# Mutating a helical minibinder against ribosomal protein uL23

The surface covered by this binder on bacterial large ribosomal subunit protein uL23 comprised a short strand, the loops and helices around it, and a C-terminal tail bearing two phenylalanines. The 64-residue minibinder laid two helices across it.

Target sequence: MRDPHDIIIRPLLTEKTYGMMQDKRYTFKVAVDANKYQIKDAVEKIFDVKVKQVNTMNMRGKVKRMGANVGRRPNWKKAIVTLTSDSKAIQFFEGM

Starting binder sequence: DLFEIIEFLMYISFRLRYRMEELEKKGLLEDKKGRKIYKKLKKILKIVYKMLRKLFKKIKKANQ

Modelled complex:
Amino acid sequence: MRDPHDIIIRPLLTEKTYGMMQDKRYTFKVAVDANKYQIKDAVEKIFDVKVKQVNTMNMRGKVKRMGANVGRRPNWKKAIVTLTSDSKAIQFFEGM
Amino acid sequence: DLFEIIEFLMYISFRLRYRMEELEKKGLLEDKKGRKIYKKLKKILKIVYKMLRKLFKKIKKANQ
Repeated sequence: MRDPHDIIIRPLLTEKTYGMMQDKRYTFKVAVDANKYQIKDAVEKIFDVKVKQVNTMNMRGKVKRMGANVGRRPNWKKAIVTLTSDSKAIQFFEGM
Repeated sequence: DLFEIIEFLMYISFRLRYRMEELEKKGLLEDKKGRKIYKKLKKILKIVYKMLRKLFKKIKKANQ
């Protein structure tokens, strides 16, 4: 079984996604090849929460300039995870 | 940008927790070297969590 930390790479935090946390909606960068069920299972295992829904989006990598050369960052997958109403909130830094 | 700093620290915390769980799963905590590494990672993680709590308080104030 794939390690949950190989599925959930990092949280994504902007002013918008920070505000969504009030509605128990959390945004993550996830493995490109992960499906919704793998993401749900990984989040539940890492954070000990109950997931209602996972929405995924394939994101195009940004163009970057390195002097005369132009490259593109790899494509990546974003997931918005919605918790059930009876779940506790995700606690990103409470575990120690 | 404050959100960028928080996001980076959250990423660091995820990597530290992953390494600590890896040591636990592979039974490396039965070895003195593994226990020393684990304690060091735990100490660093506590520092990162303290920084995260402080930064989240700043965001709450800014939104008042």

The binder's first helix followed the target's N-terminal region, with binder Phe3 near target Leu13 and binder Tyr18 near target Asp3. Its second helix lay against target Phe93 and Met96 in the tail, and against the target's own Tyr18.

All structures and binding effects here were computed rather than observed. Each trial was compared with the reference, meaning the best design up to that point.

## 1. R17K

With R17K, predicted binding improved. Arg17, in the binder's first helix, had only grazed target Ile46 and Phe92, and the lysine made no lasting contact. Elsewhere, binder Tyr49 gained packing against target Glu94. A smaller charged group may have been easier to accommodate beside those hydrophobic residues, but the contacts offered no clear explanation. The variant became the reference.

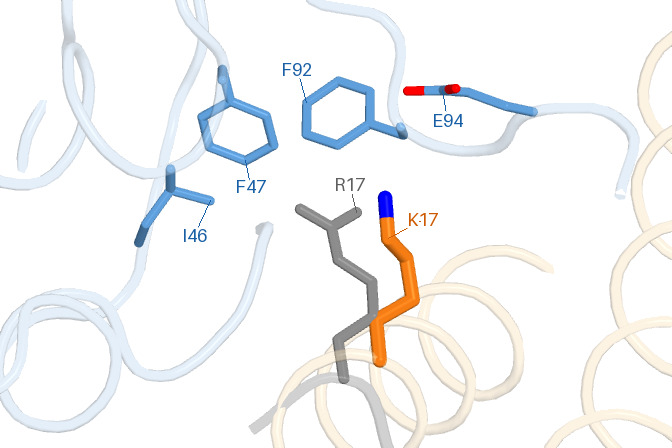
R17K, with the old side chain in gray, the new one in orange, and target Ile46, Phe47, Phe92 and Glu94 in blue. The close-ups each come from a single predicted structure, whose polar contacts are dashed; the text counts only contacts that most of the models share.

## 2. F3N, R15L, E21G and R53D

Predicted binding by the F3N, R15L, E21G and R53D variant fell far behind the reference, and it could not be placed reliably on the target. Binder Phe3 had covered target Leu13, Thr14, Glu15 and Tyr18, binder Arg15 had hydrogen-bonded to the backbone of target His5, and binder Arg53 had rested on target Phe93. Losing a ring, a donor and a long side chain together was plausibly too much.

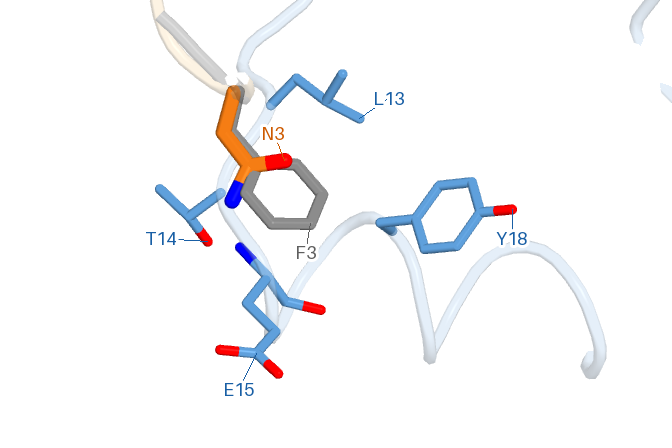
F3N, laid onto the reference pose, beside target Leu13, Thr14, Glu15 and Tyr18.

## 3. F14Y

F14Y gave what was predicted to be a far better binder. Midway along the first helix, binder Phe14 had nestled among target His5, Ile8, Ile9, Ile46 and Phe47. Tyrosine kept that packing and added a hydrogen bond to the backbone of Ile8, while binder Tyr18 gained one to target Asp3. The new hydroxyl probably satisfied a polar backbone group at the edge of a largely hydrophobic patch. This mutation was carried forward.

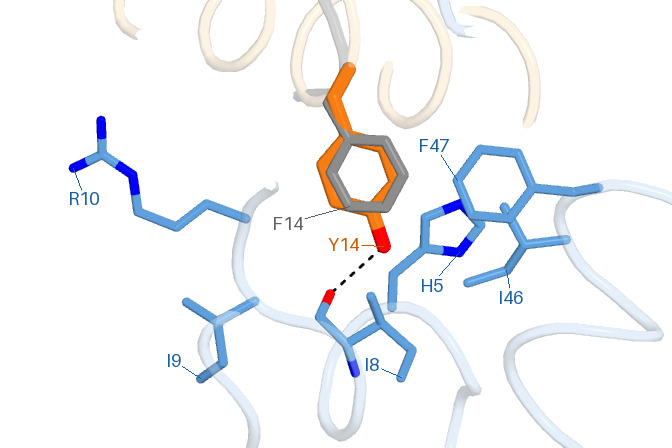
F14Y among target His5, Ile8, Ile9, Arg10, Ile46 and Phe47.

## 4. E21Y

The computed effect of E21Y on affinity was strongly detrimental. Binder Glu21, late in the first helix, had merely brushed target His5, whereas the tyrosine packed against target Asp3 and hydrogen-bonded to it. Binder Tyr18 switched its hydrogen bond from Asp3 to target Asp6, and binder Tyr14 exchanged target Ile46 for Pro11. The new ring may have competed for Asp3 and unsettled its neighbours. It was not kept.

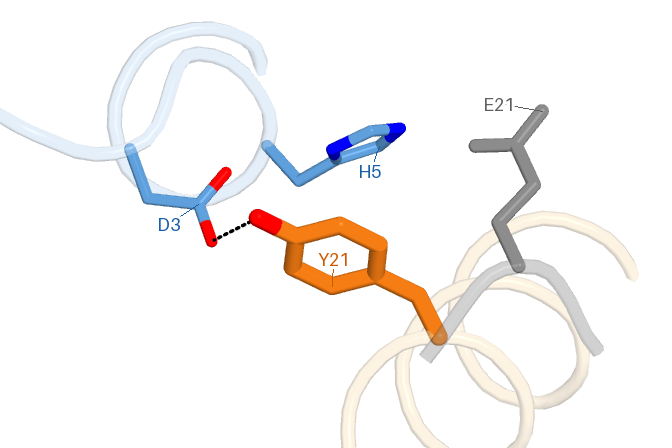
E21Y beside target Asp3 and His5.

## 5. F3Y

Incorporating F3Y was expected to leave affinity about the same, so the reference stood. Either ring at binder position 3 lay against target Leu13, Thr14, Glu15 and Tyr18, and here the hydroxyl found no hydrogen-bonding partner on the target. Binder Ser13 gained a bond to the backbone of target Phe92, while some packing against target Ile9, Gly95 and Met96 disappeared.

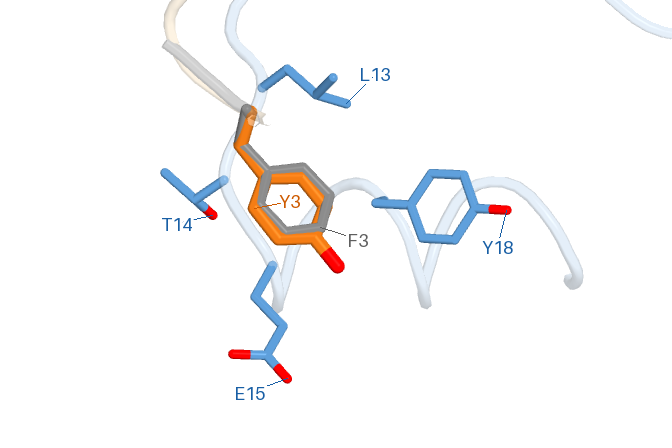
F3Y against target Leu13, Thr14, Glu15 and Tyr18.

## 6. E22R

With E22R, modelled binding held steady. Neither glutamate nor arginine at this position in the binder's first helix made persistent contact with the target, which probably explained why even a charge reversal mattered so little. The reference was unchanged.

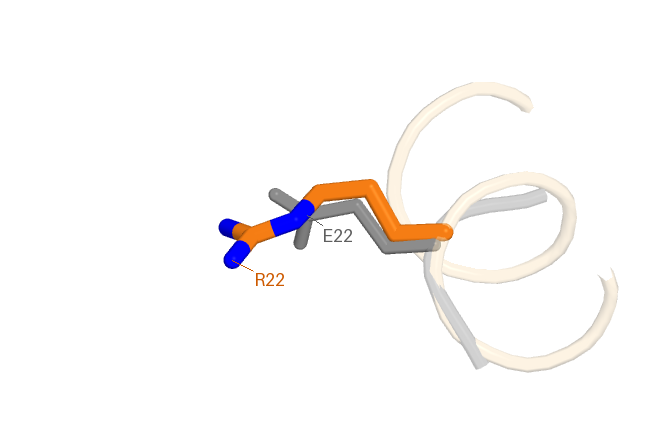
E22R, with no target residue near enough to be drawn.

## 7. R53M

Predicted binding by the R53M variant resembled that of the reference, which stayed in place. On the second helix, binder Arg53 had packed against target Phe93 and Gly95 and hydrogen-bonded to the backbone of target Glu94. Methionine preserved only the packing, suggesting that the long aliphatic stem mattered more than the charged tip.

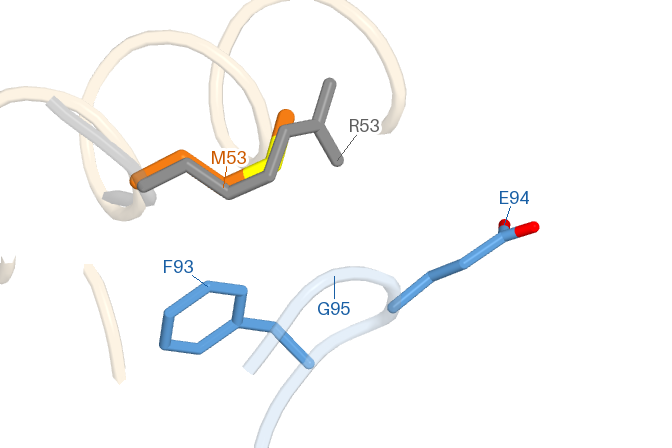
R53M beside target Phe93, Glu94 and Gly95.

## 8. F3I, E21L, L52I and F56V

Together, F3I, E21L, L52I and F56V were predicted to make a much poorer binder, with no dependable bound arrangement. Binder Phe3 and Phe56 had both contacted target Tyr18, and binder Leu52 and Phe56 had both met target Phe93. Isoleucine and valine offer less surface than a ring, and their branching suits helices less well than leucine's. Either effect could have contributed, but no mutation was isolated.

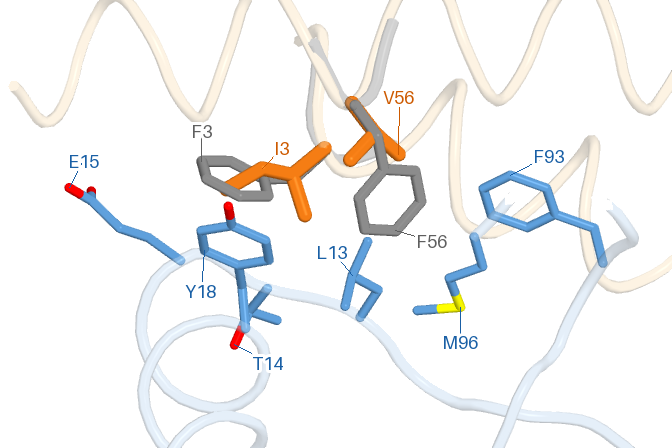
F56V and F3I, laid onto the reference pose, with target Leu13, Tyr18, Phe93 and Met96.

## 9. F3L, Y11H, E21N and R53Y

The predicted effect of F3L, Y11H, E21N and R53Y on affinity was severely damaging, and no convincing complex emerged. The set removed the binder's Phe3 ring, shrank the Tyr11 side chain that had leaned on target Arg10, and put a rigid ring where Arg53 had followed the target's tail. Packing may have suffered at several points at once.

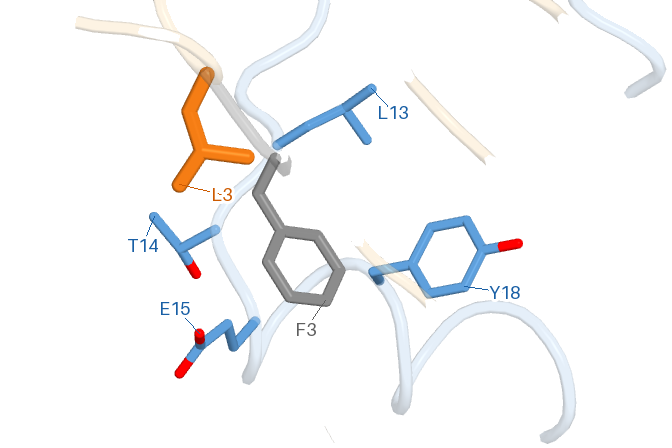
F3L with target Leu13, Thr14, Glu15 and Tyr18.

## 10. R15Q

Incorporating R15Q was expected to reduce affinity. From the first helix, binder Arg15 had donated a hydrogen bond to the backbone of target His5; the shorter, neutral glutamine only skimmed target Ile9. Contacts with the target's tail were both gained and lost, so the missing backbone bond seemed the simplest explanation. Arginine stayed.

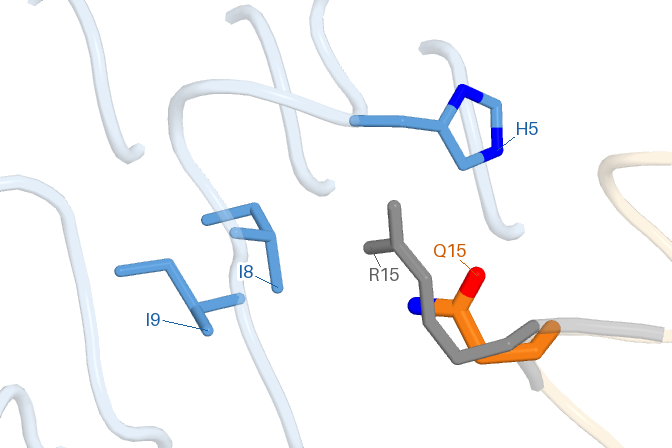
R15Q near target His5, Ile8 and Ile9.

## 11. Y14D, Y18E, E21Y and F56V

With Y14D, Y18E, E21Y and F56V, computed binding weakened greatly, and the binder shifted on the target. Binder Asp14 formed a salt bridge with target Arg10, and binder Glu18 formed one with target Arg73, but the packing and hydrogen bonds of the former tyrosines were gone. Binder Val56 retained only target Phe93. Meanwhile binder Glu7 lost its own bridge to Arg10, and binder Arg15 came close to the like charge of Arg73. The new ion pairs apparently could not cover these costs.

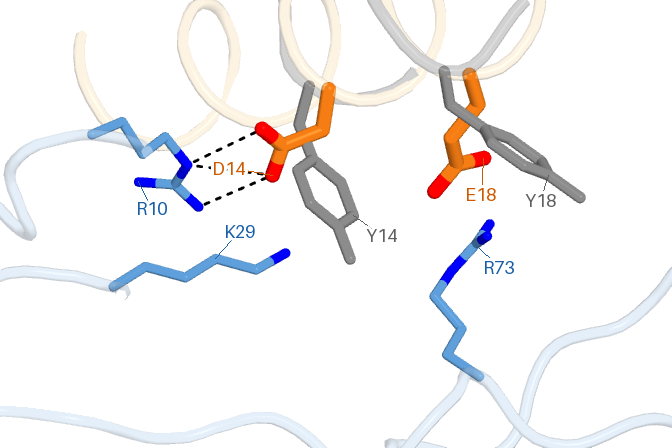
Y14D and Y18E, with the old binder laid onto the new pose, near target Arg10, Lys29 and Arg73.

## 12. Y14K, R15K, Y18R and Y49F

Modelled binding by the Y14K, R15K, Y18R and Y49F variant trailed the reference by a wide margin, and its position on the target was uncertain. Flexible cations replaced the binder rings that had covered target Asp3, His5 and the patch around Phe47. A lysine facing that hydrophobic patch was a likely liability, although the more conservative mutations could not be cleared.

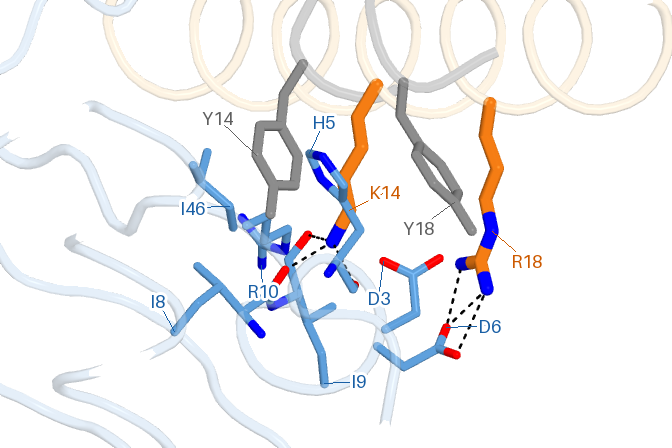
Y14K and Y18R with target Asp3, His5, Asp6, Ile8 and Ile46.

## 13. F3Y, E22R, L52G and R53K

F3Y, E22R, L52G and R53K yielded a better predicted binder, and all were carried into the new reference. Binder Tyr3 kept the old ring's contacts, and Arg22 still had no steady partner. Binder Gly52 scarcely reached target Phe93, while Lys53 held that ring but released target Glu94 and Gly95.

On the first helix, binder Ile6 and Leu9 now met Phe93, and Met10 met target Leu13. Removing the binder's Leu52 side chain may have let the target's ring settle between the helices, though no trial tested L52G alone.

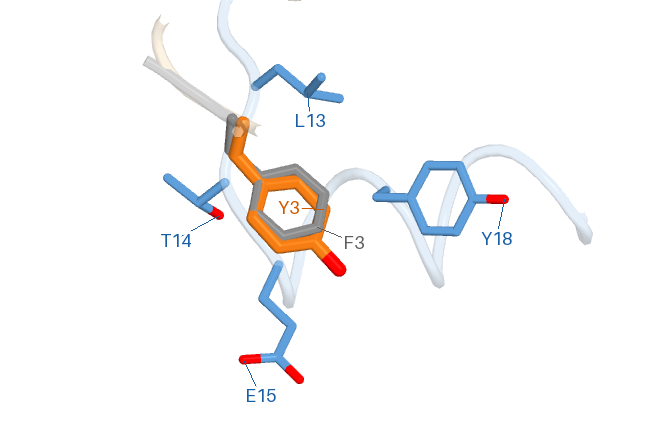
F3Y beside target Leu13, Thr14, Glu15 and Tyr18.

## 14. L45A, K53W, I59W and N63Y

The expected effect of L45A, K53W, I59W and N63Y on affinity was highly unfavorable, and no trustworthy placement resulted. All lay in the binder's second helix. Alanine trimmed a side chain that had met target Met96, while bulky rings replaced residues adjoining target Phe93 and Tyr18. Lost packing and crowding were both possible causes.

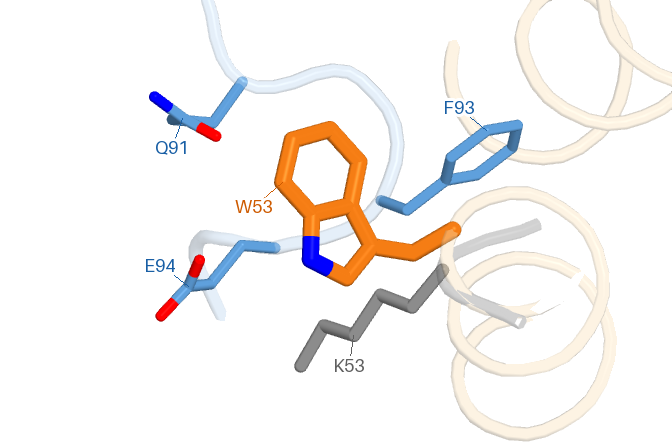
K53W, laid onto the reference pose, near target Gln91, Phe93 and Glu94.

## 15. E21Y

Incorporating E21Y into the current reference was predicted to make little difference to affinity, and it was not adopted. Like the glutamate, binder Tyr21 only grazed target His5. In trial 4 it had engaged target Asp3 while neighbouring contacts rearranged, so that penalty probably reflected how the ring sat in the earlier design.

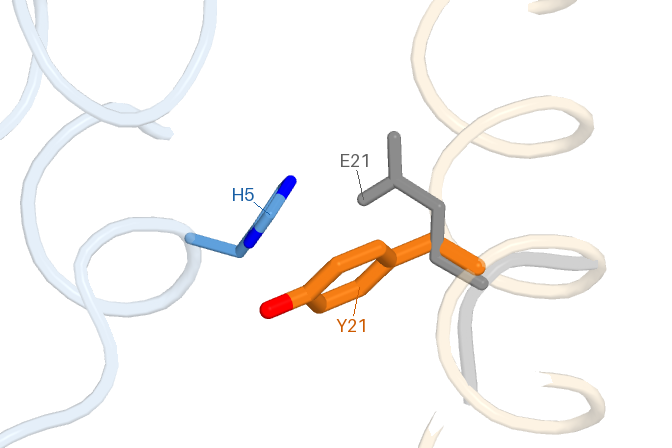
E21Y next to target His5.

## 16. E4K, S13E, Y49N and K53R

With E4K, S13E, Y49N and K53R, predicted binding stayed level, and the reference was retained. Binder position 4 remained out of steady contact. Binder Ser13 and Tyr49 had hydrogen-bonded to the target backbone at Phe92 and Glu94, respectively. Now binder Glu13 and Arg53 bonded to the backbone of target Phe93, and binder Asn49 bonded to Glu94 but did not reach target Met96. Binder Val48 gained packing against Phe93, while Glu7 lost its salt bridge to target Arg10. These exchanges may have cancelled out.

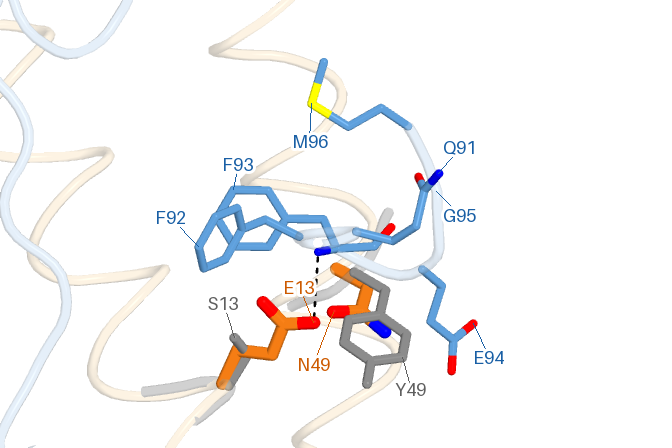
Y49N and S13E along target residues Gln91 to Met96.

## 17. L45F

L45F gave what was predicted to be a poorer binder and was not kept. Both leucine and phenylalanine at this second-helix position rested against target Met96, so the contacts did not explain the loss. The larger, stiffer ring may simply have fitted less comfortably.

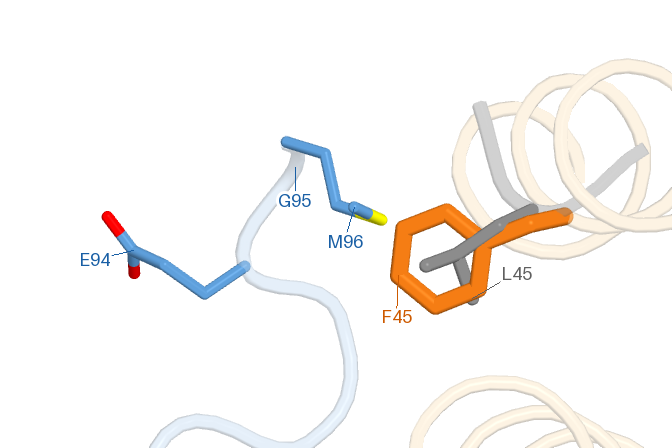
L45F beside target Glu94, Gly95 and Met96.

## What uL23 asked of a binder

The best design came from trial 13 and carried F3Y, F14Y, R17K, E22R, L52G and R53K. It was predicted to bind far better than the start, with a confidently modelled interface.

Final binder sequence: DLYEIIEFLMYISYRLKYRMERLEKKGLLEDKKGRKIYKKLKKILKIVYKMGKKLFKKIKKANQ

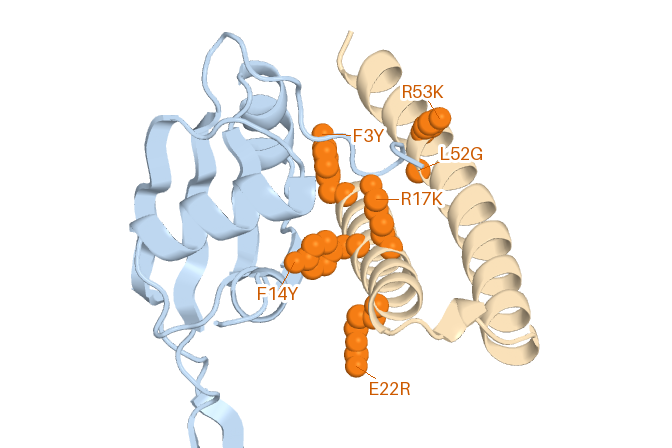
The final complex, with the target pale blue, the binder pale orange and side chains that differ from the start as orange spheres.

On the binder's first helix, the predictions most clearly favored Tyr14, which combined hydrophobic packing with a hydrogen bond to the backbone of target Ile8. They preferred arginine to glutamine at position 15 and accepted phenylalanine or tyrosine at position 3. The best model also paired binder Glu7 and Tyr11 with target Arg10, and binder Tyr18 with target Asp3.

Around target Phe93, they favored a nonpolar cradle of binder Ile6, Leu9, Met10, Tyr49 and Phe56, with a long, flexible side chain at position 53 and possibly a small residue at 52. Against target Met96, leucine was preferred to phenylalanine at binder position 45.

The predictions argued against combinations that put charges at binder positions 14 and 18, removed the rings at 3 and 56, or loaded the second helix with bulky aromatics, although those mutations were only tried in groups. Nor did they reward new polar contacts that displaced well-seated tyrosines.